User: The target is the UPF0033 domain-containing protein from Pyrodictium delaneyi.

Target sequence: MAQQGEVVDLRGKICPEPYVRAMKLLEQAPKGSVLRIVMDSWRRVIMLVSAVKALGMKVDVAKHDEKSFLITIEKSVEEKKEKS

Starting nanobody, numbered sequentially: QVQLAETGGGLVQPGGARTLSCAASESISSFLLLGWYRQAPGKPRELVAEITDDGETIYGDSLKGRFTISRDNAANTVNLQMNNLAPEDTALYYCNALVYRRGTSRDYWGQGTQVTVSS

Backbone model:
């Protein structure tokens, strides 16, 4: 089991923009780890999910509470355009 | 179970155009993401285009602005207009949908439609 992915709660955050913060966290996360993010804006959820899928990573969206969503991202080991 | 059916594949001459269509078995108005991916023999599958529920689009880097994705909620289709096709565009093209429903998301894939550009 990977070091349990702590849930990063971005609800209500304005600066830095939650999408920007989430992408930075994803860049910093160790390869093969799981990142868990909570957001309360459907538009931001869509933006994040779209970017993650474009990078070829596995992503899931689940309801967190009445007005927020949990995004779970598996950071792929081989998304760097390596020949393998 | 969402089912996706691709149409529009076939043989095309270099420089030609073709429209791929993907029909969904349910209303697409609430689908989170719809898109097209492609895979040529011996190569990894790559993003061609995706479109969000509010119409934002993302295109794969290698397409040079030749491809356009659109969605038609009334027809329950997502379409890929491909222009100025070249042999390197030969691939199996897959429709993909990410559907958020009842508090969870699921990925669905079509079986693919072959586009072959003659050399």
């Amino acid at each position: 089991m990977a070091q349990q992915g702590e849930v990063v709660d971005l609800r209500g955050k304005i600066c830095p923009e939650p999408y920007v913060r989430a992408m930075k966290l994803l860049e910093q996360a160790p390869k093969g780890s799981v990142l868990r993010i909570v957001m309360d804006s459907w538009r931001r959820v869509i933006m994040l999910v779209s970017a993650v899928k474009a990078l070829g990573m596995k992503v899931d969206v689940a309801k967190h509470d009445e007005k927020s969503f949990l995004i779970t991202i598996e950071k792929s080991v081989e998304e760097k355009k390596e020949k393998s | 179970q969402v089912q996706l059916a691709e149409t529009g594949g076939g043989l095309v001459q270099p420089g030609g155009a073709r429209t791929l269509s993907c029909a969904a078995s349910e209303s697409i108005s609430s689908f989170l993401l719809l898109g097209w991916y492609r895979q040529a023999p011996g190569k990894p599958r790559e993003l061609v285009a995706e479109i969000t529920d509010d119409g934002e689009t993302i295109y794969g880097d290698s397409l040079k602005g030749r491809f356009t994705i659109s969605r038609d909620n009334a027809a329950n289709t997502v379409n890929l207009q491909m222009n100025n096709l070249a042999p390197e565009d030969t691939a199996l093209y897959y429709c993909n949908a990410l559907v958020y429903r009842r508090g969870t998301s699921r990925d669905y894939w079509g079986q693919g439609t072959q586009v072959t550009v003659s050399s």

All structures, and all judgments of whether binding rises, falls or holds, are computed rather than measured.

Is it true that leucine in place of the binder's Ser105 would leave binding unaffected?

Model: No, binding is predicted to drop sharply. Ser105, in CDR3, pairs backbone to backbone with the target's strand residue Val61, and also hydrogen-bonds to that backbone and to neighbouring Asp60. Leucine has no hydroxyl to offer, which may be why the variant finds no reliable pose.

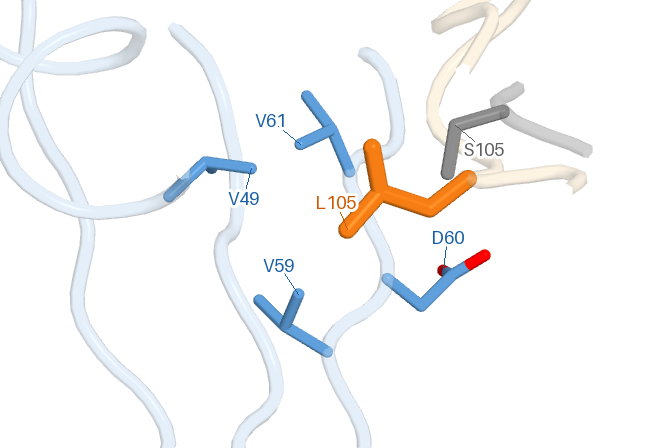
Leucine in place of Ser105 near target Asp60 and Val61, with the old side chain gray, the new orange and the target blue. In every panel, a dashed line is a polar contact in that particular model; the description keeps to bonds found in a majority of the models.

User: Is weaker binding expected with glutamate in place of Tyr100 and phenylalanine in place of Ser105?

Model: Yes, weaker binding is predicted than for the template, the best design so far. Tyr100, also in CDR3, lies against the target's Trp42, Val61, Ala62 and Phe69. Either a charge there or the lost serine hydroxyl could account for the now uncertain placement.

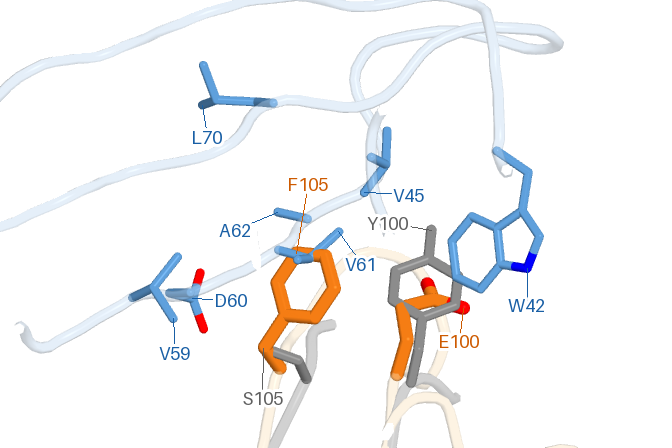
Glutamate at 100 and phenylalanine at 105 near target Trp42, Asp60 and Val61.

User: How does glutamate in place of Tyr100 look on its own?

Model: Very poor; predicted binding deteriorates greatly, with no convincing pose. That hydrophobic patch probably favors a broad ring over a carboxylate. The contacts don't explain why the double edit suffers less.

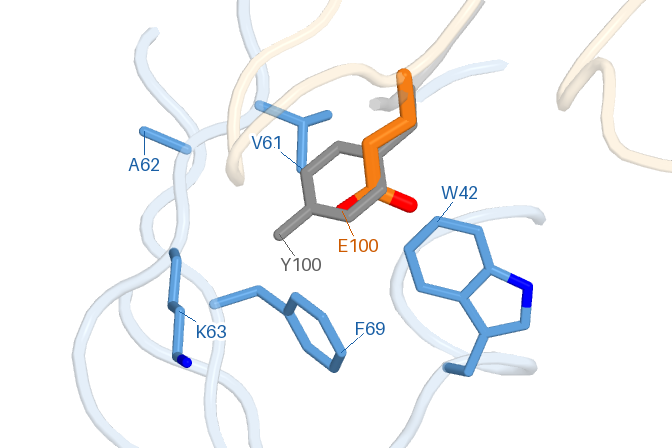
Glutamate in place of Tyr100 near target Trp42, Val61 and Phe69.

User: Can I order isoleucine in place of Asp53 with alanine in place of Ser105 without worrying about losing binding?

Model: No, a large loss is expected, and the binder's position becomes unclear. Asp53, in CDR2, hydrogen-bonds to the target's Trp42. Both new side chains lack hydrogen-bonding groups, so either could be responsible.

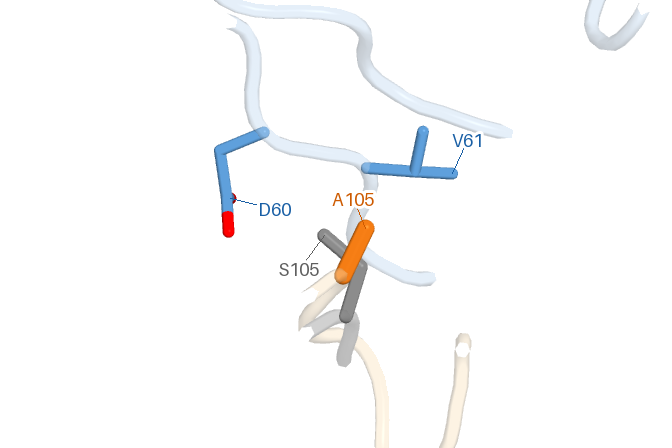
Alanine in place of Ser105 near target Asp60 and Val61.

User: Tell me whether histidine in place of Ile58 with glutamine in place of Tyr100 affects binding.

Model: It seems to: predicted binding weakens. Ile58, in CDR2, rests on the target's helical Ser50. Both edits trade largely nonpolar packing for more polar groups, and no dependable pose emerges, but their effects can't be separated.

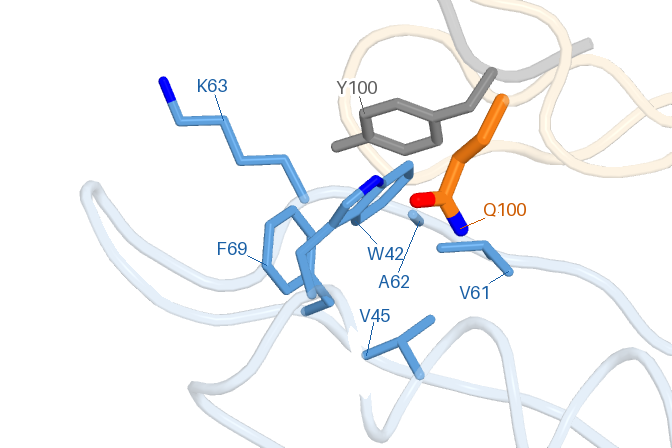
Glutamine in place of Tyr100 near target Trp42, Val61 and Phe69.

User: State whether leucine in place of Tyr100 with valine in place of Thr104 is favourable or unfavourable.

Model: Strongly unfavourable in the prediction, with no settled pose. Thr104, in CDR3, only grazes the target's Asp60, Val61 and Ala62. Leucine may be too small to replace the tyrosine ring, though valine could share the blame.

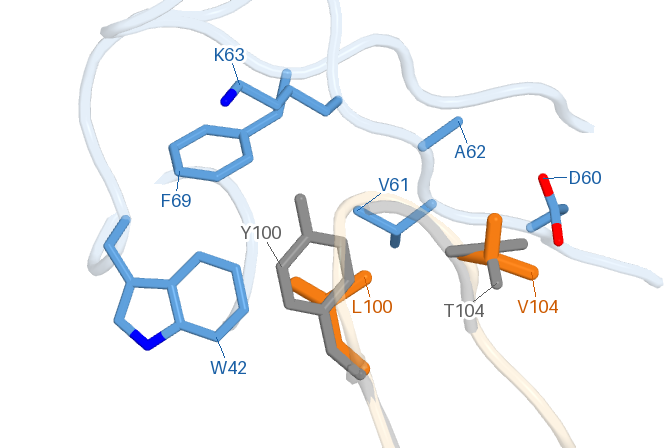
Leucine at 100 and valine at 104 near target Trp42, Asp60 and Val61.

User: Is it true that valine in place of Ser105 would leave binding unaffected?

Model: No, computed binding falls steeply and the pose becomes doubtful. Valine is smaller than leucine yet also fares badly, suggesting that the serine's hydrogen bonds to the target strand matter.

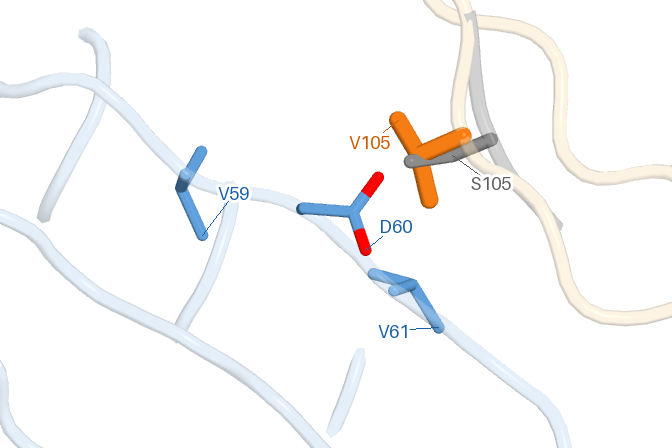
Valine in place of Ser105 near target Val59, Asp60 and Val61.

User: Is weaker binding predicted with serine in place of both Thr52 and Asp53?

Model: Yes, weaker binding is expected, without a trustworthy pose. Thr52, in CDR2, leans on the target's Ile46. Serine drops its methyl group, while the serine at 53 may not reach the target's Trp42; either could contribute.

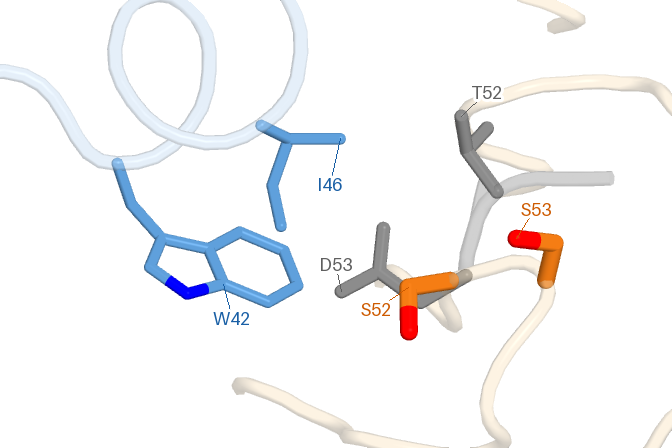
Serines in place of Thr52 and Asp53 near target Trp42 and Ile46.

User: How does leucine in place of Asp53 look for binding?

Model: Very poor; modelled binding deteriorates sharply, and no clear pose remains. Leucine resembles aspartate in shape but cannot accept a hydrogen bond, so the polar link to the target's Trp42 appears important.

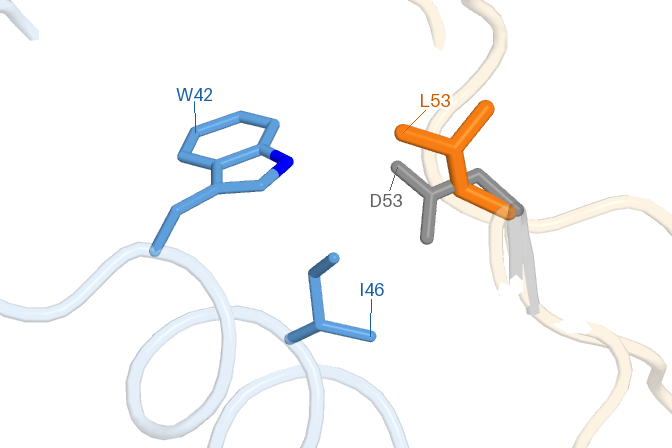
Leucine in place of Asp53 near target Trp42 and Ile46.

User: Can I order tyrosine in place of Ile58 without worrying about losing binding?

Model: No, binding is expected to drop greatly, and the placement is unreliable. A wide, rigid ring may fit poorly where isoleucine meets the target's Ser50.

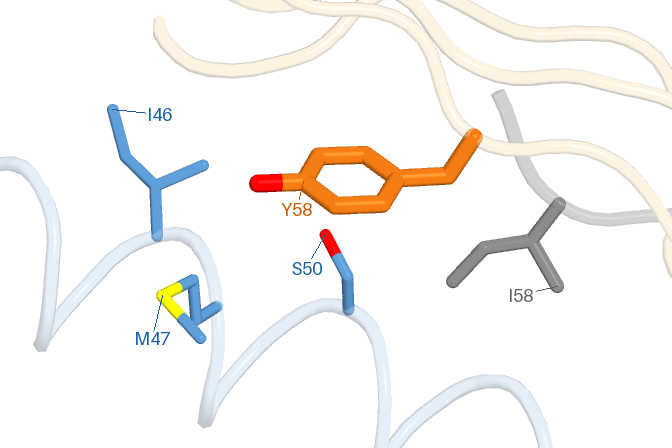
Tyrosine in place of Ile58 near target Ile46, Met47 and Ser50.

User: Tell me whether aspartate in place of Glu50 with arginine in place of Ile58 affects binding.

Model: It seems to: predicted binding improves greatly, and this becomes the template. The shorter CDR2 acid keeps the hydrogen bond to the target's Ser50. Arginine adds another to that serine and packs against both it and the target's Ala51. A flexible chain with a polar tip plausibly suits this helix surface, though this trial can't divide the credit.

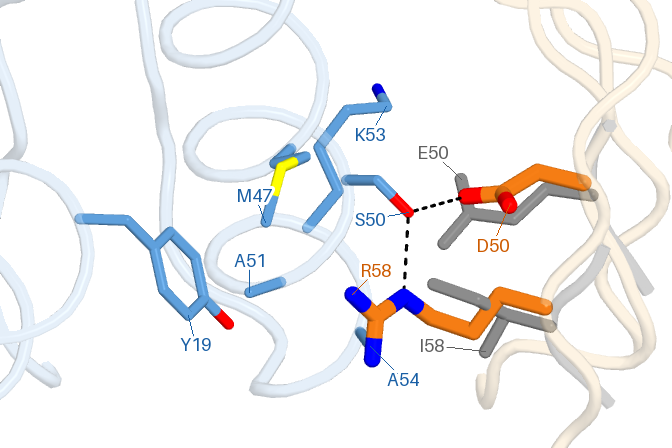
Aspartate at 50 and arginine at 58 near target Ser50 and Ala51.

User: State whether valine in place of Leu33 with leucine in place of Gly103 is favourable or unfavourable.

Model: Highly unfavourable, as modelled, with no firm pose. Leu33, in CDR1, covers the target's Ser50 and Lys53, while Gly103, in CDR3, forms a backbone hydrogen bond with the target's Lys63. Valine may fall short of the helix, or leucine may strain a loop shape that glycine allows.

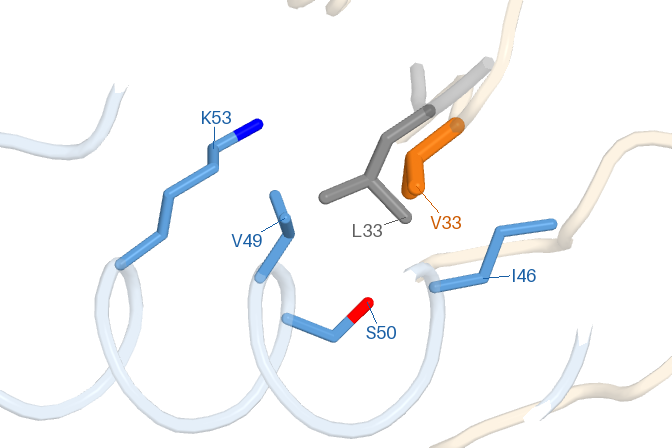
Valine in place of Leu33 near target Ile46, Ser50 and Lys53.

User: Is it true that glutamate in place of Asp50, restoring the original, would leave binding unaffected?

Model: No, predicted binding drops, so aspartate stays and evidently helps alongside Arg58. Glutamate still hydrogen-bonds to the target's Ser50 and now packs against it, and the binder's Glu56 gains a salt bridge to the target's Arg43. These contacts don't explain the loss.

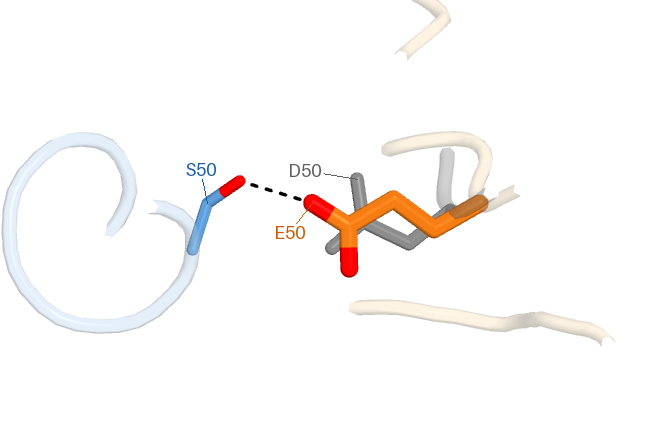
Glutamate in place of Asp50 beside target Ser50.

User: Is weaker binding expected with asparagine in place of Thr52 and serine in place of Asp54?

Model: No, better binding is predicted, and both edits join the template. Asparagine rests on the target's Ile46 as threonine does, and neither residue at CDR2 position 54 holds a lasting target contact. The contacts reveal neither the reason nor which edit helps.

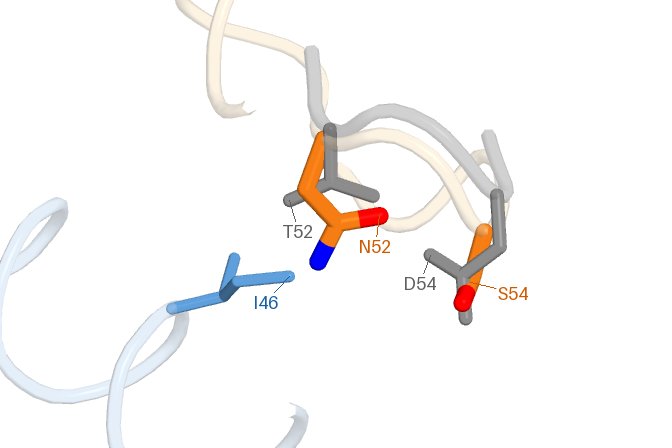
Asparagine at 52 and serine at 54 near target Ile46.

User: How does phenylalanine in place of Ser105 look by itself?

Model: Very poor; computed binding deteriorates greatly and the pose is unresolved. Like leucine and valine, phenylalanine adds bulk and removes the hydroxyl that bonds to the target's Asp60 and Val61.

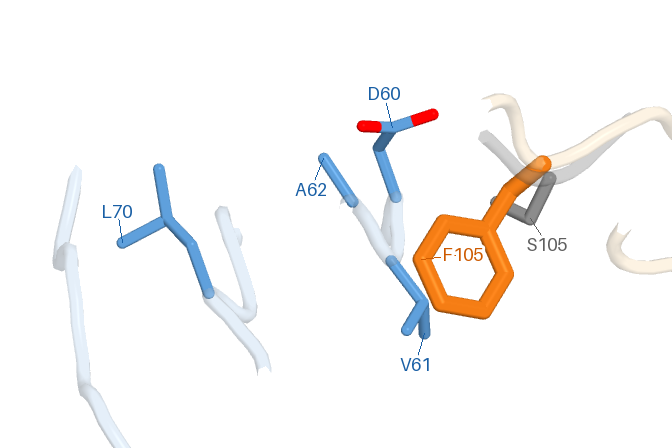
Phenylalanine in place of Ser105 near target Asp60, Val61 and Ala62.

User: Can I order asparagine in place of Leu32 without worrying about losing binding?

Model: Yes, binding is predicted to improve, and the template takes this edit. Leu32, in CDR1, touches the target's Trp42 and Ile46. Asparagine keeps only the tryptophan contact, while the binder's Leu33 takes over Ile46. The loop may settle better against the helix this way.

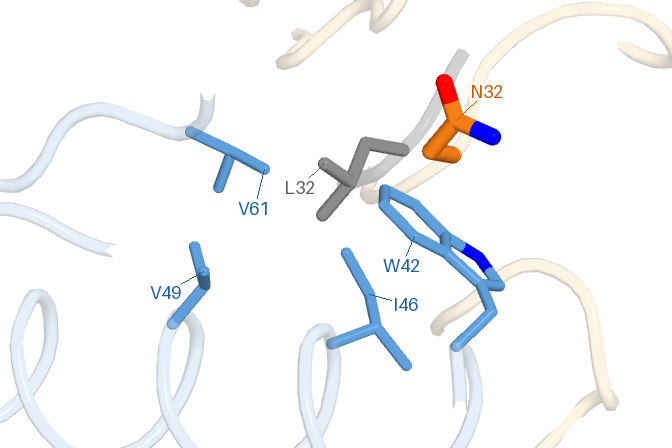
Asparagine in place of Leu32 near target Trp42 and Ile46.

User: Tell me whether phenylalanine in place of Tyr100 with proline in place of Ser105 affects binding.

Model: It seems to: predicted binding weakens drastically, leaving no credible pose. In this template Tyr100 also hydrogen-bonds to the target's Lys63 backbone, presumably through the hydroxyl phenylalanine lacks. Proline has neither serine's hydroxyl nor a backbone NH for pairing with the target's Val61. Either loss could matter.

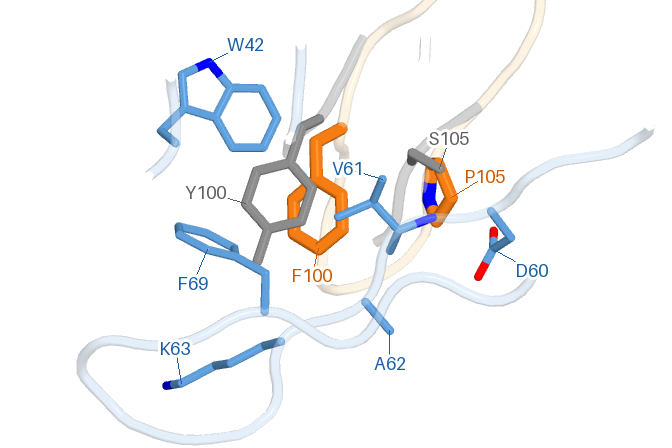
Phenylalanine at 100 and proline at 105 near target Trp42, Val61 and Lys63.

User: State whether tyrosine in place of Asn96 with isoleucine in place of Gly103 is favourable or unfavourable.

Model: Very unfavourable by prediction, and the binder can't be placed with confidence. Asn96, in CDR3, hydrogen-bonds to the target's Lys53. Tyrosine could crowd that site, or isoleucine could distort the backbone pairing with the target's Lys63.

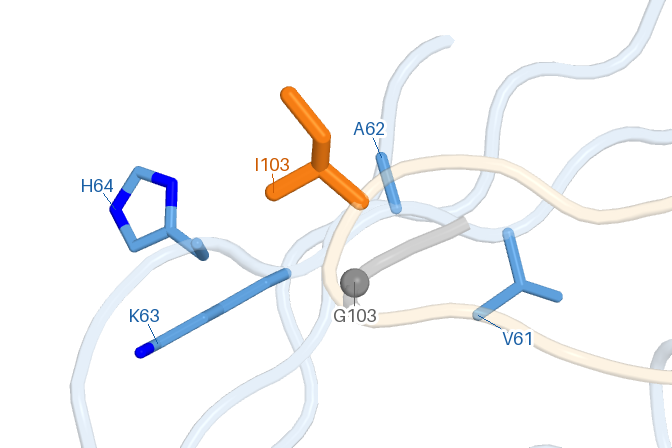
Isoleucine in place of Gly103 near target Ala62, Lys63 and His64.

User: Which design is best overall, and what does this target want?

Model: The best carries Asn32, Asp50, Asn52, Ser54 and Arg58. It has a confidently modelled interface and is predicted to bind far better than the start.

Final sequence: QVQLAETGGGLVQPGGARTLSCAASESISSFNLLGWYRQAPGKPRELVADINDSGETRYGDSLKGRFTISRDNAANTVNLQMNNLAPEDTALYYCNALVYRRGTSRDYWGQGTQVTVSS

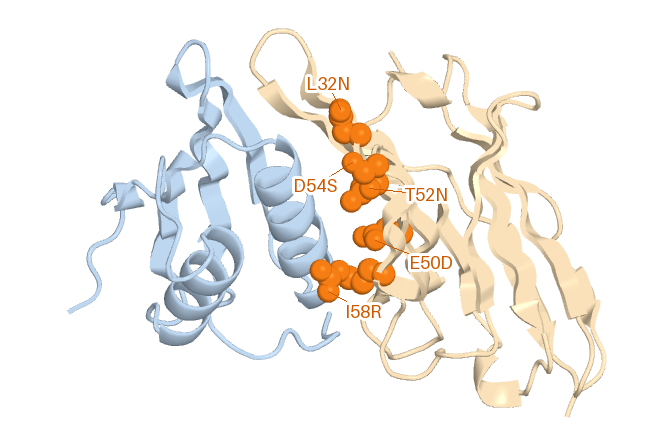
The final complex, with the target pale blue, the binder pale orange and the changed side chains as orange spheres.

The predictions favor keeping CDR3 matched to the target's strand: a small hydroxyl-bearing serine at 105 against Val61, and tyrosine at 100 over the patch around Trp42 and Phe69. Gly103 also pairs with this strand, though it is only changed alongside other edits.

Along the target's helix, they favor the binder's Asp53 as a hydrogen-bond partner for Trp42, asparagine at 32 beside that same ring, and short Asp50 with long Arg58 around Ser50. The binder's Leu33 and Asn52 cover Ile46, and framework Leu47 meets Ala54. The target's Lys53 finds polar partners in Asn96 and Asp107, and its Arg43 in Glu56.

They disfavor hydrophobic replacements at binder positions 53 and 105, glutamate at 100, tyrosine at 58 and, with Arg58 present, the longer acid at 50.